# Recognition of a glycosyltransferase surface by a minibinder

A site made of helices beside an exposed β-strand poses a mixed chemical problem. Hydrocarbon side chains need cover from water, the strand's backbone needs hydrogen-bond partners, and the surrounding charges must stay solvated or be paired. The target here, a Klebsiella pneumoniae glycosyltransferase or possibly one domain of it, presented such a site to a 63-residue minibinder.

Target: MKNEIIILTRSLPMHNIGGMEVVCWDLCCALANKGYQITVLTTVLPEGARYDNIHGHLKVVPISNTIAGKYNKAWWVGTAEYLRSNMGKNIHAVISISAAGFSCLKYKNNFKNTKFIRQAHGTSYYEFF

Starting binder: SEIIVKIFTEDKTTEIPIPVPDFSSLSDPANPEKQITGLLLFVIELLLSDSSSSYDIEIRVRD

Predicted complex (target, then binder):
């Protein structure tokens, strides 16, 4: 699975519609459309949430016992454990949206040839700026 | 306006000023999410081909 990319975000448009959530989701879809295998780790989804799986290239994995859109202990433990369980696999990149992937950094040295990317941009997409 | 992409590696910071495409070509200039998504996709694919192992990407709008 050379072209697998793990993306971590605490929220998607299914949780809350904001500029950051839309950009994150659009990026996941765009990468999936290019043929990458995209796994999005996120917080628990609202009941009835739906999304296009991009011909099986896009998988959303809600982390158990999280609080929608928030970081809690279950988030940090669950995302770290997800990375631990994927040791030895050929992961192309781990992309942390803001702080979402910080608990995964301790495993960076266990993943050969995996890019660890943190994506931050201004916290404000303003209508008033 | 100018969108600035900062790319941080373990050893240095590289700043890439990318001129905002002509906003007059967009009928709705309030849709910067599409521009940001396209920029992020380009930058991420560039980094996937690079030899370094970790990066921070910061995107901001020029004052």
């Amino acid at each position: 699975m050379k072209n697998e990319i793990i993306i971590l975000t605490r929220s998607l448009p299914m949780h809350n519609i904001g500029g950051m959530e839309v950009v994150c989701w659009d990026l996941c879809c765009a990468l999936a459309n290019k043929g990458y295998q995209i796994t999005v780790l996120t917080t628990v989804l609202p009941e009835g949430a739906r999304y296009d799986n991009i011909h099986g290239h896009l998988k959303v994995v809600p982390i158990s016992n999280t609080i929608a859109g928030k970081y809690n202990k279950a988030w940090w433990v669950g995302t770290a454990e997800y990375l631990r369980s994927n040791m030895g696999k050929n992961i192309h990149a781990v992309i942390s949206i803001s702080a979402a992937g910080f608990s995964c950094l301790k495993y960076k040295n266990n993943f050969k040839n995996t890019k660890f990317i943190r994506q931050a941009h201004g916290t404000s997409y303003y209508e008033f700026f | 306006s100018e969108i600035i992409v900062k790319i941080f590696t373990e050893d240095k910071t590289t700043e890439i000023p990318i001129p905002v495409p002509d906003f007059s070509s967009l009928s709705d200039p309030a849709n910067p999410e599409k521009q940001i998504t396209g920029l992020l996709l380009f930058v991420i694919e560039l980094l996937l081909s690079d030899s370094s192992s970790s990066y921070d990407i910061e995107i901001r709008v020029r004052d």

All structures were predicted, and every effect came from comparing computed interfaces, with nothing measured. Each trial was made from, and compared with, the best design so far, called the template. Replacements always refer to the binder.

## 1. L48I + S54V + I59L

Once L48I + S54V + I59L was in the sequence, predicted affinity was essentially unchanged. In a shifted pose, helix residue 48 exchanged target Tyr36 and Lys115 for Ile5 and Ala93, keeping His92. Loop residue 54 lost its hydrogen bond to target Lys108, while strand residue 59 gained packing on Ile117 and Gln119. Gains and losses may have cancelled, and the starting design remained the template.

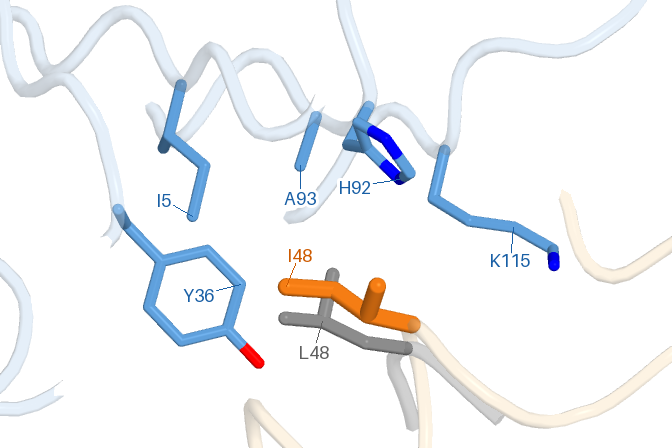
L48I with target Ile5, Tyr36, His92, Ala93 and Lys115; close-ups show the old side chain gray, the new one orange and target residues blue. In every panel, a dashed line is a polar contact in that particular model; only those that persist from model to model count as bonds in the text.

## 2. L41V + I57F

With L41V + I57F, the modelled complex was about as stable as before. The shorter helix residue 41 kept target Leu31 and Lys34 but lost Ala30. Strand residue 57 retained its backbone bonds and target Ile117, adding Gln119. Both positions apparently tolerated another hydrophobic shape, but neither replacement was kept.

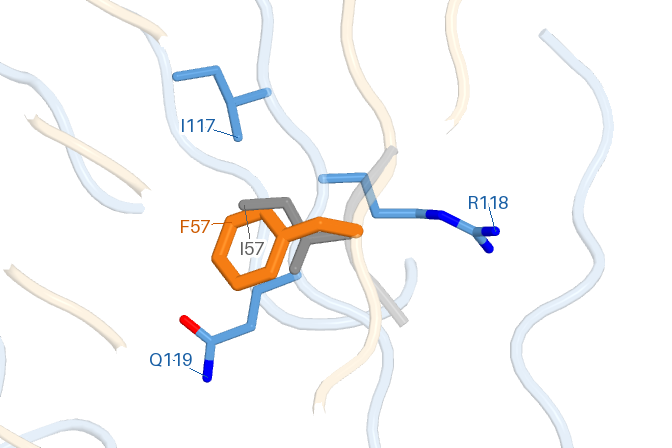
I57F with target Ile117, Arg118 and Gln119.

## 3. E33S + E58D

The affinity prediction for E33S + E58D came out flat. Helix residue 33 had rested on target Val23 and now only grazed it, while strand residue 58 brushed Ala120 with either acid. Neither original side chain seemed essential in this pose, and the template stood.

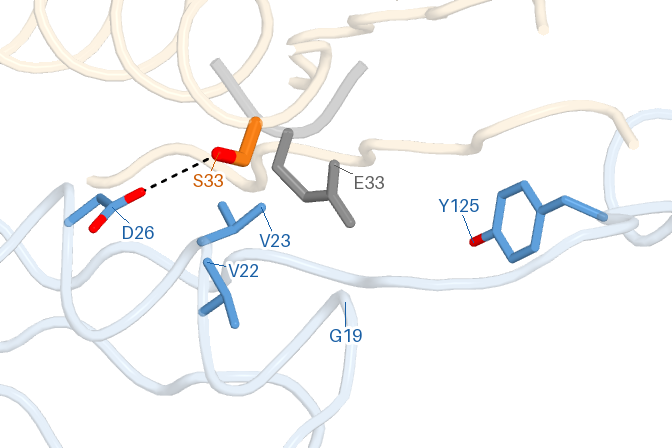
E33S with target Gly19, Val22, Val23, Asp26 and Tyr125.

## 4. L48P + Y55N

L48P + Y55N greatly weakened predicted binding, and no reliable pose emerged. Binder Leu48 had lain against target Tyr36, His92 and Lys115, while loop residue Tyr55 had paired with the target strand and covered Ile117. Proline lacks the amide hydrogen that a helix uses, making it a plausible cause, though this trial could not separate the replacements.

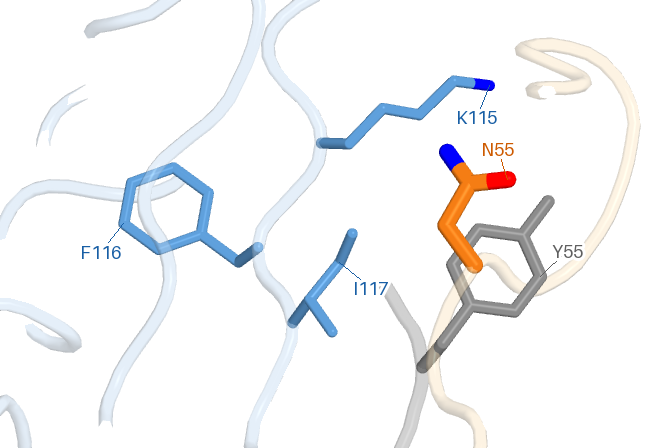
Y55N, laid onto the earlier design's pose, with target Lys115, Phe116 and Ile117.

## 5. E2K + L48I + I57V

E2K + L48I + I57V left predicted binding to the target about the same. Binder residue 2 made no lasting contact with either charge, and Ile48 again settled on target Ile5, His92 and Ala93. The smaller Val57 still covered target Ile117 but lost the backbone bond to Ala120. These conservative hydrophobic exchanges appeared tolerable and were not adopted.

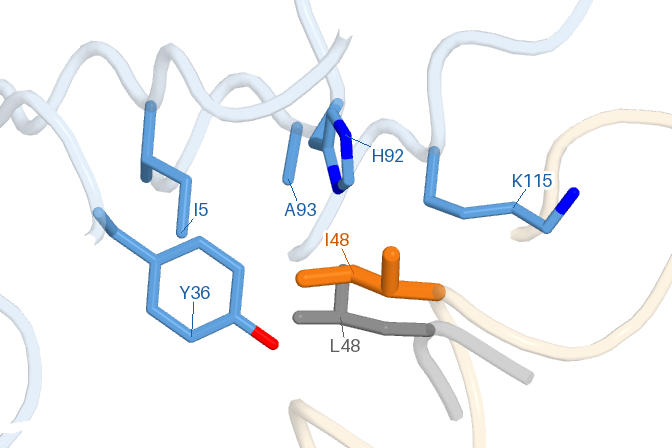
L48I with target Ile5, Tyr36, His92, Ala93 and Lys115.

## 6. T37V + Y55N

Once T37V + Y55N was introduced, predicted affinity was higher. Exchanging a hydroxyl for a methyl let helix residue 37 add target Val23 to its contacts with Asp26 and Leu27, a reasonable match for a largely nonpolar patch. The pose shifted: binder Asn55 kept its backbone pairing with Phe116 but gave up Arg118 and Ile117, and binder Ser53 and Ser54 bonded to target Lys115.

The pair became the template. Its members could not be credited separately, but tolerance of Asn55 here pointed to proline as the trouble in trial 4.

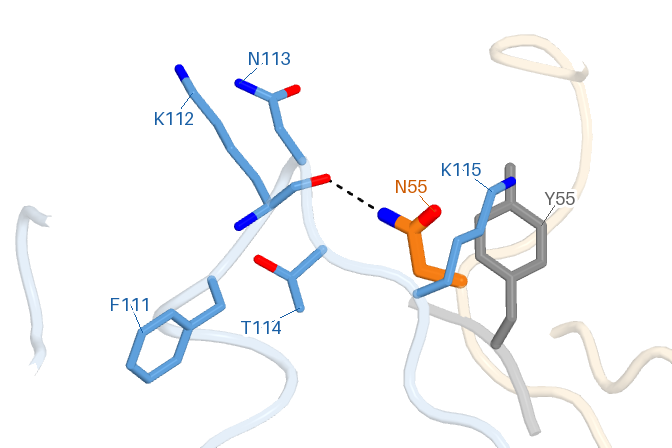
Y55N, with the old binder laid onto the new pose, beside target Phe111, Lys112, Asn113, Thr114 and Lys115.

## 7. E33I + E58P

When the binder acquired E33I + E58P, the modelled complex was less stable. Binder Ile33 touched target Val22 and Val23 just as glutamate had. Pro58, however, forfeited a salt bridge to target Arg118, and the loop's bonds to Lys115 vanished as the pose moved. The missing charge and proline's poor fit in a strand were the likelier causes.

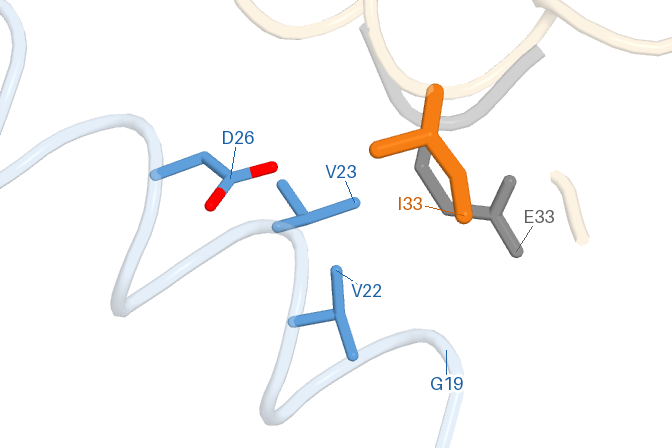
E33I with target Gly19, Val22, Val23 and Asp26.

## 8. L40D + D56E

For L40D + D56E, the affinity forecast fell sharply, with no dependable pose. Helix residue Leu40 had packed against target Gln119, and strand residue Asp56 had formed salt bridges with Lys108 and Arg118. Glutamate preserved that charge, so the more probable penalty was stripping water from a carboxylate at position 40.

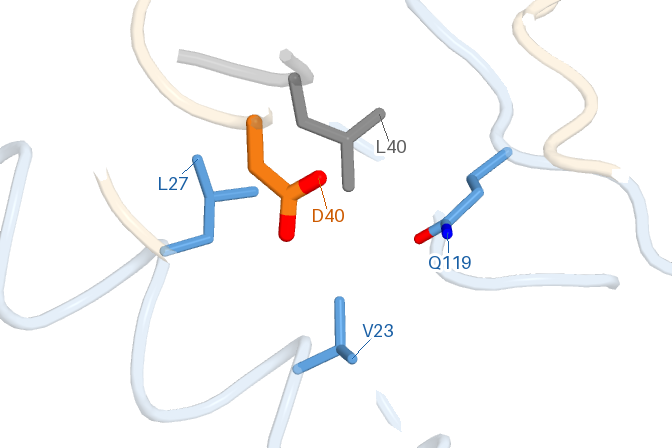
L40D with target Val23, Leu27 and Gln119.

## 9. E45Q + L48F + N55S

E45Q + L48F + N55S severely weakened predicted binding, and the model could not place the binder with confidence. Helix residue Glu45 had formed a salt bridge with target Lys34 and a hydrogen bond with Tyr36. Neutral glutamine could not supply the bridge, and phenylalanine may have crowded the niche of binder Leu48. Asn55 had bonded through its backbone, which serine shares, but no single cause was established.

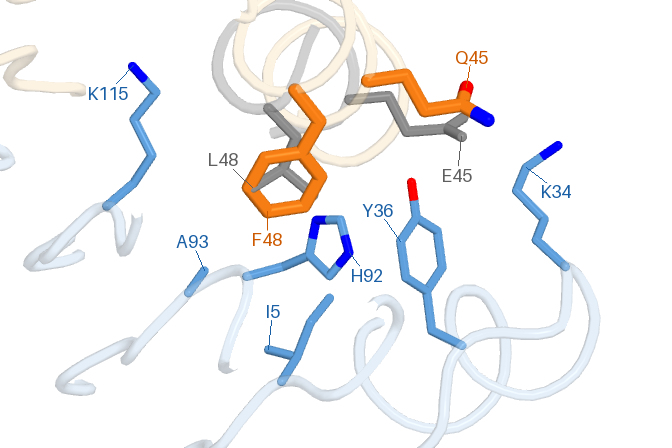
L48F and E45Q with target Ile5, Lys34, Tyr36, His92, Ala93 and Lys115.

## 10. N55I + I57K

N55I + I57K was predicted to weaken binding to the target. The pose moved, and binder residue 55 lost its backbone pairing with target Phe116. Lys57 kept its backbone bonds but no longer packed on target Lys115 and Ile117. Since phenylalanine and valine had been tolerated there, position 57 seemed to prefer an uncharged, hydrophobic side chain.

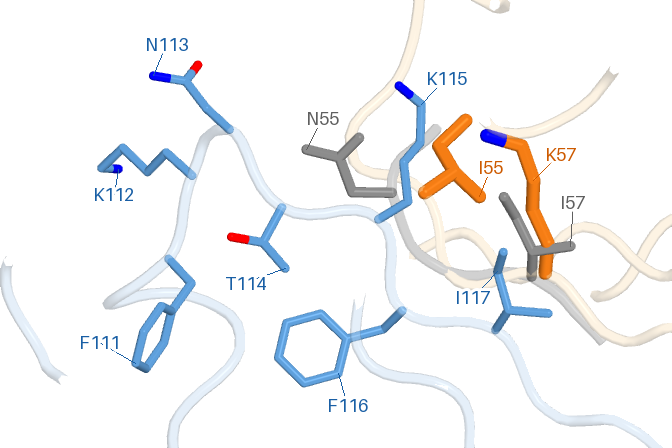
I57K and N55I with target Phe111, Lys112, Asn113, Thr114, Lys115, Phe116 and Ile117.

## 11. L47V + R60E + D63N

With L47V + R60E + D63N in the sequence, predicted affinity rose. Though smaller, helix residue Val47 packed on target Lys115 and Ile117, which leucine had only skimmed. Strand residue 60 stayed marginal near target Ala120, and terminal residue 63 stayed free. Elsewhere, binder Phe8 reached target Tyr126, and Asn55 bonded to the backbone of Lys108 and Phe111. Closer seating may have explained the gain, and all three replacements entered the template.

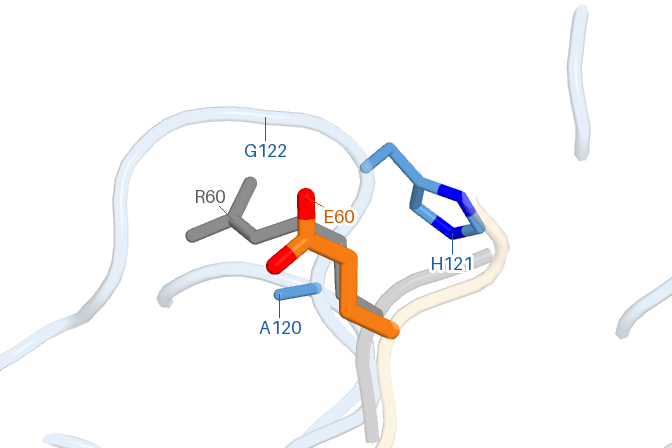
R60E with target Ala120, His121 and Gly122.

## 12. F8N + L41A

On acquiring F8N + L41A, the binder formed a less stable modelled complex. Strand residue 8 lost its aromatic contact with target Tyr126, and Ala41 scarcely reached Leu31, on which leucine had rested. Binder Asp56 also lost its bridge to target Arg118. Valine had sufficed at 41, so alanine was perhaps too small, although either replacement could have been responsible.

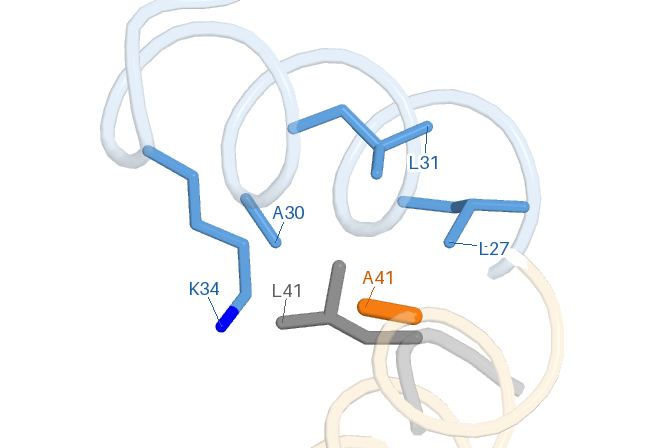
L41A with target Leu27, Ala30, Leu31 and Lys34.

## 13. V37E + N55G + V61F

The affinity prediction for V37E + N55G + V61F pointed downward. Binder Glu37 kept its packing partners but brought a like charge close to target Asp26, while Gly55 lost the bonds to the backbone of Lys108 and Phe111. Strand residue Phe61 found target Phe128, yet in the shifted pose binder Leu40 and Ile44 left Gln119 and Ile95. Repulsion and lost contacts plausibly outweighed the aromatic gain.

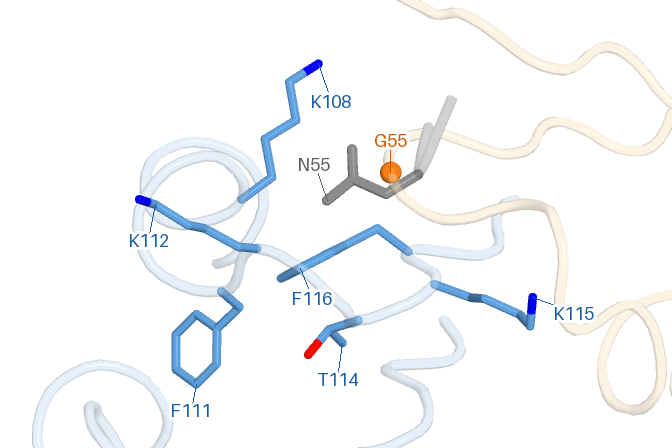
N55G with target Lys108, Phe111, Lys112, Thr114, Lys115 and Phe116.

## 14. K6Q + S54T + D56N

K6Q + S54T + D56N weakened predicted binding by a large margin. Binder residue 6 had been peripheral, and Thr54 lost a backbone bond to target Lys115. Asn56 gave up salt bridges to target Lys108 and Arg118 and a hydrogen bond to Tyr126. Because asparagine nearly matches aspartate in shape, the loss of charge between basic residues was the leading explanation, though it was not tested alone.

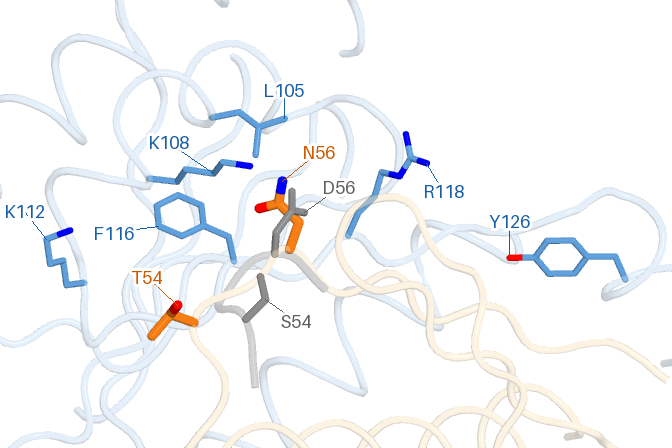
D56N and S54T with target Leu105, Lys108, Lys112, Phe116, Arg118 and Tyr126.

## 15. S1M + I59L

S1M + I59L strengthened predicted binding to the target. Binder residue 1 had no stable contact, and Leu59 reproduced isoleucine's packing on target Ile117 and backbone bonds to Arg118 and Ala120. Binder Ser53 regained a bond to target Lys115, while Glu58 lost one to Tyr125. The contacts did not explain the improvement, and both replacements were carried forward.

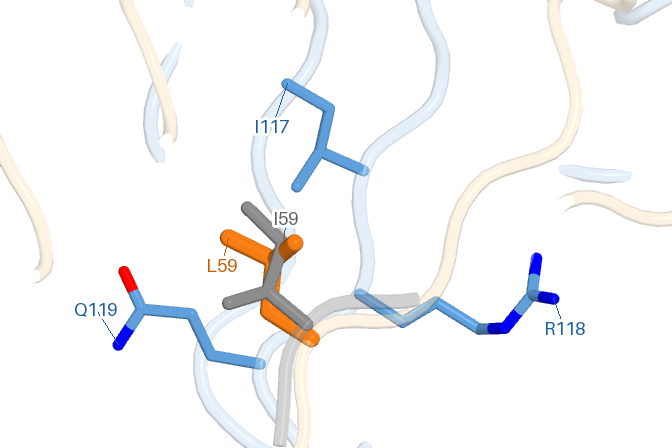
I59L with target Ile117, Arg118 and Gln119.

## 16. E33D + L48G

Once E33D + L48G was present, predicted affinity was far lower. Binder Asp33 still rested on target Val23, but Gly48 lost Tyr36 and hardly touched His92 or Lys115. Glycine probably emptied the niche and loosened the helix, consistent with only leucine and isoleucine having fared well at this position.

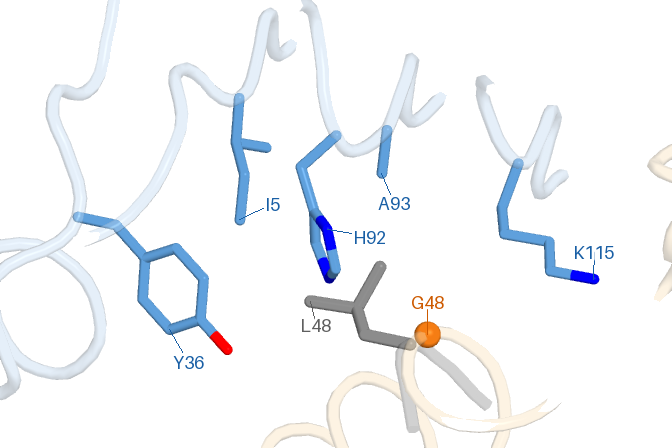
L48G with target Ile5, Tyr36, His92, Ala93 and Lys115.

## 17. P21E + I36L + F42Y

With P21E + I36L + F42Y, the modelled complex was more stable. Helix residue Leu36 packed on target Val23, which isoleucine had merely grazed, and binder Asn55 added packing on target Lys108. Loop residue 21 and helix residue 42 stayed out of steady contact. Better hydrophobic fit was a plausible reason, without excluding effects on the binder's own fold. All three were retained.

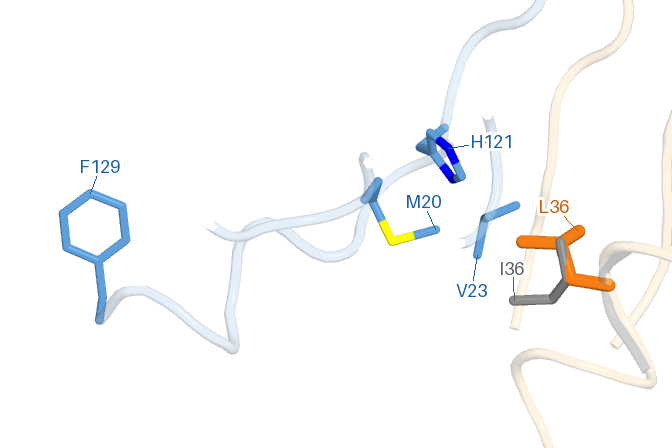
I36L with target Met20, Val23, His121 and Phe129.

## What the target asked of a binder

The best design came from trial 17 and carried S1M + P21E + I36L + T37V + F42Y + L47V + Y55N + I59L + R60E + D63N. Its interface was modelled with confidence, and its predicted binding was far better than at the start.

Final binder: MEIIVKIFTEDKTTEIPIPVEDFSSLSDPANPEKQLVGLLLYVIELVLSDSSSSNDIELEVRN

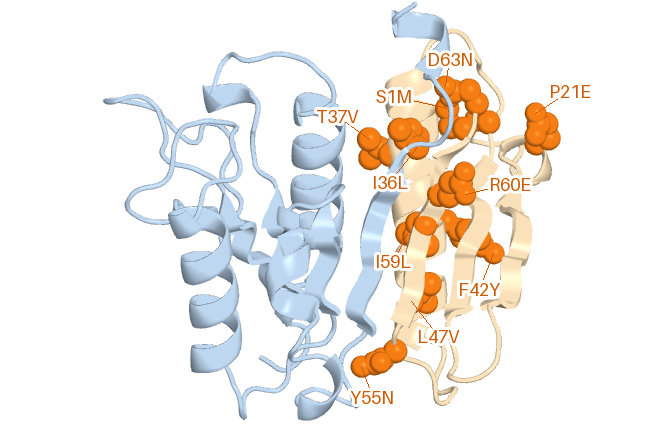
The final complex, with the target pale blue, the binder pale orange and side chains that differ from the start as orange spheres.

The predictions favored an aliphatic helix face: binder Leu36 and Val37 on target Val23, Leu40 and Ile44 on Leu27, Leu41 on Leu31, Val47 on Ile117, and Leu48 against Tyr36, His92 and Lys115. Beside it, they favored backbone pairing from binder residues 55, 57, 59 and 61 to target Phe116, Arg118 and Ala120, with asparagine at 55 and hydrophobic side chains at 57 and 59 covering Ile117. Acids suited the basic rim, with binder Glu45 at target Lys34, Asp56 between Lys108 and Arg118, and Glu58 at Arg118.

The disfavored designs had neutralized those acids, put charge at binder positions 37, 40 or 57, placed proline at 48 or 58, cut 41 to alanine, or given 48 glycine or phenylalanine. Because replacements always came in groups, each of these preferences remained an inference.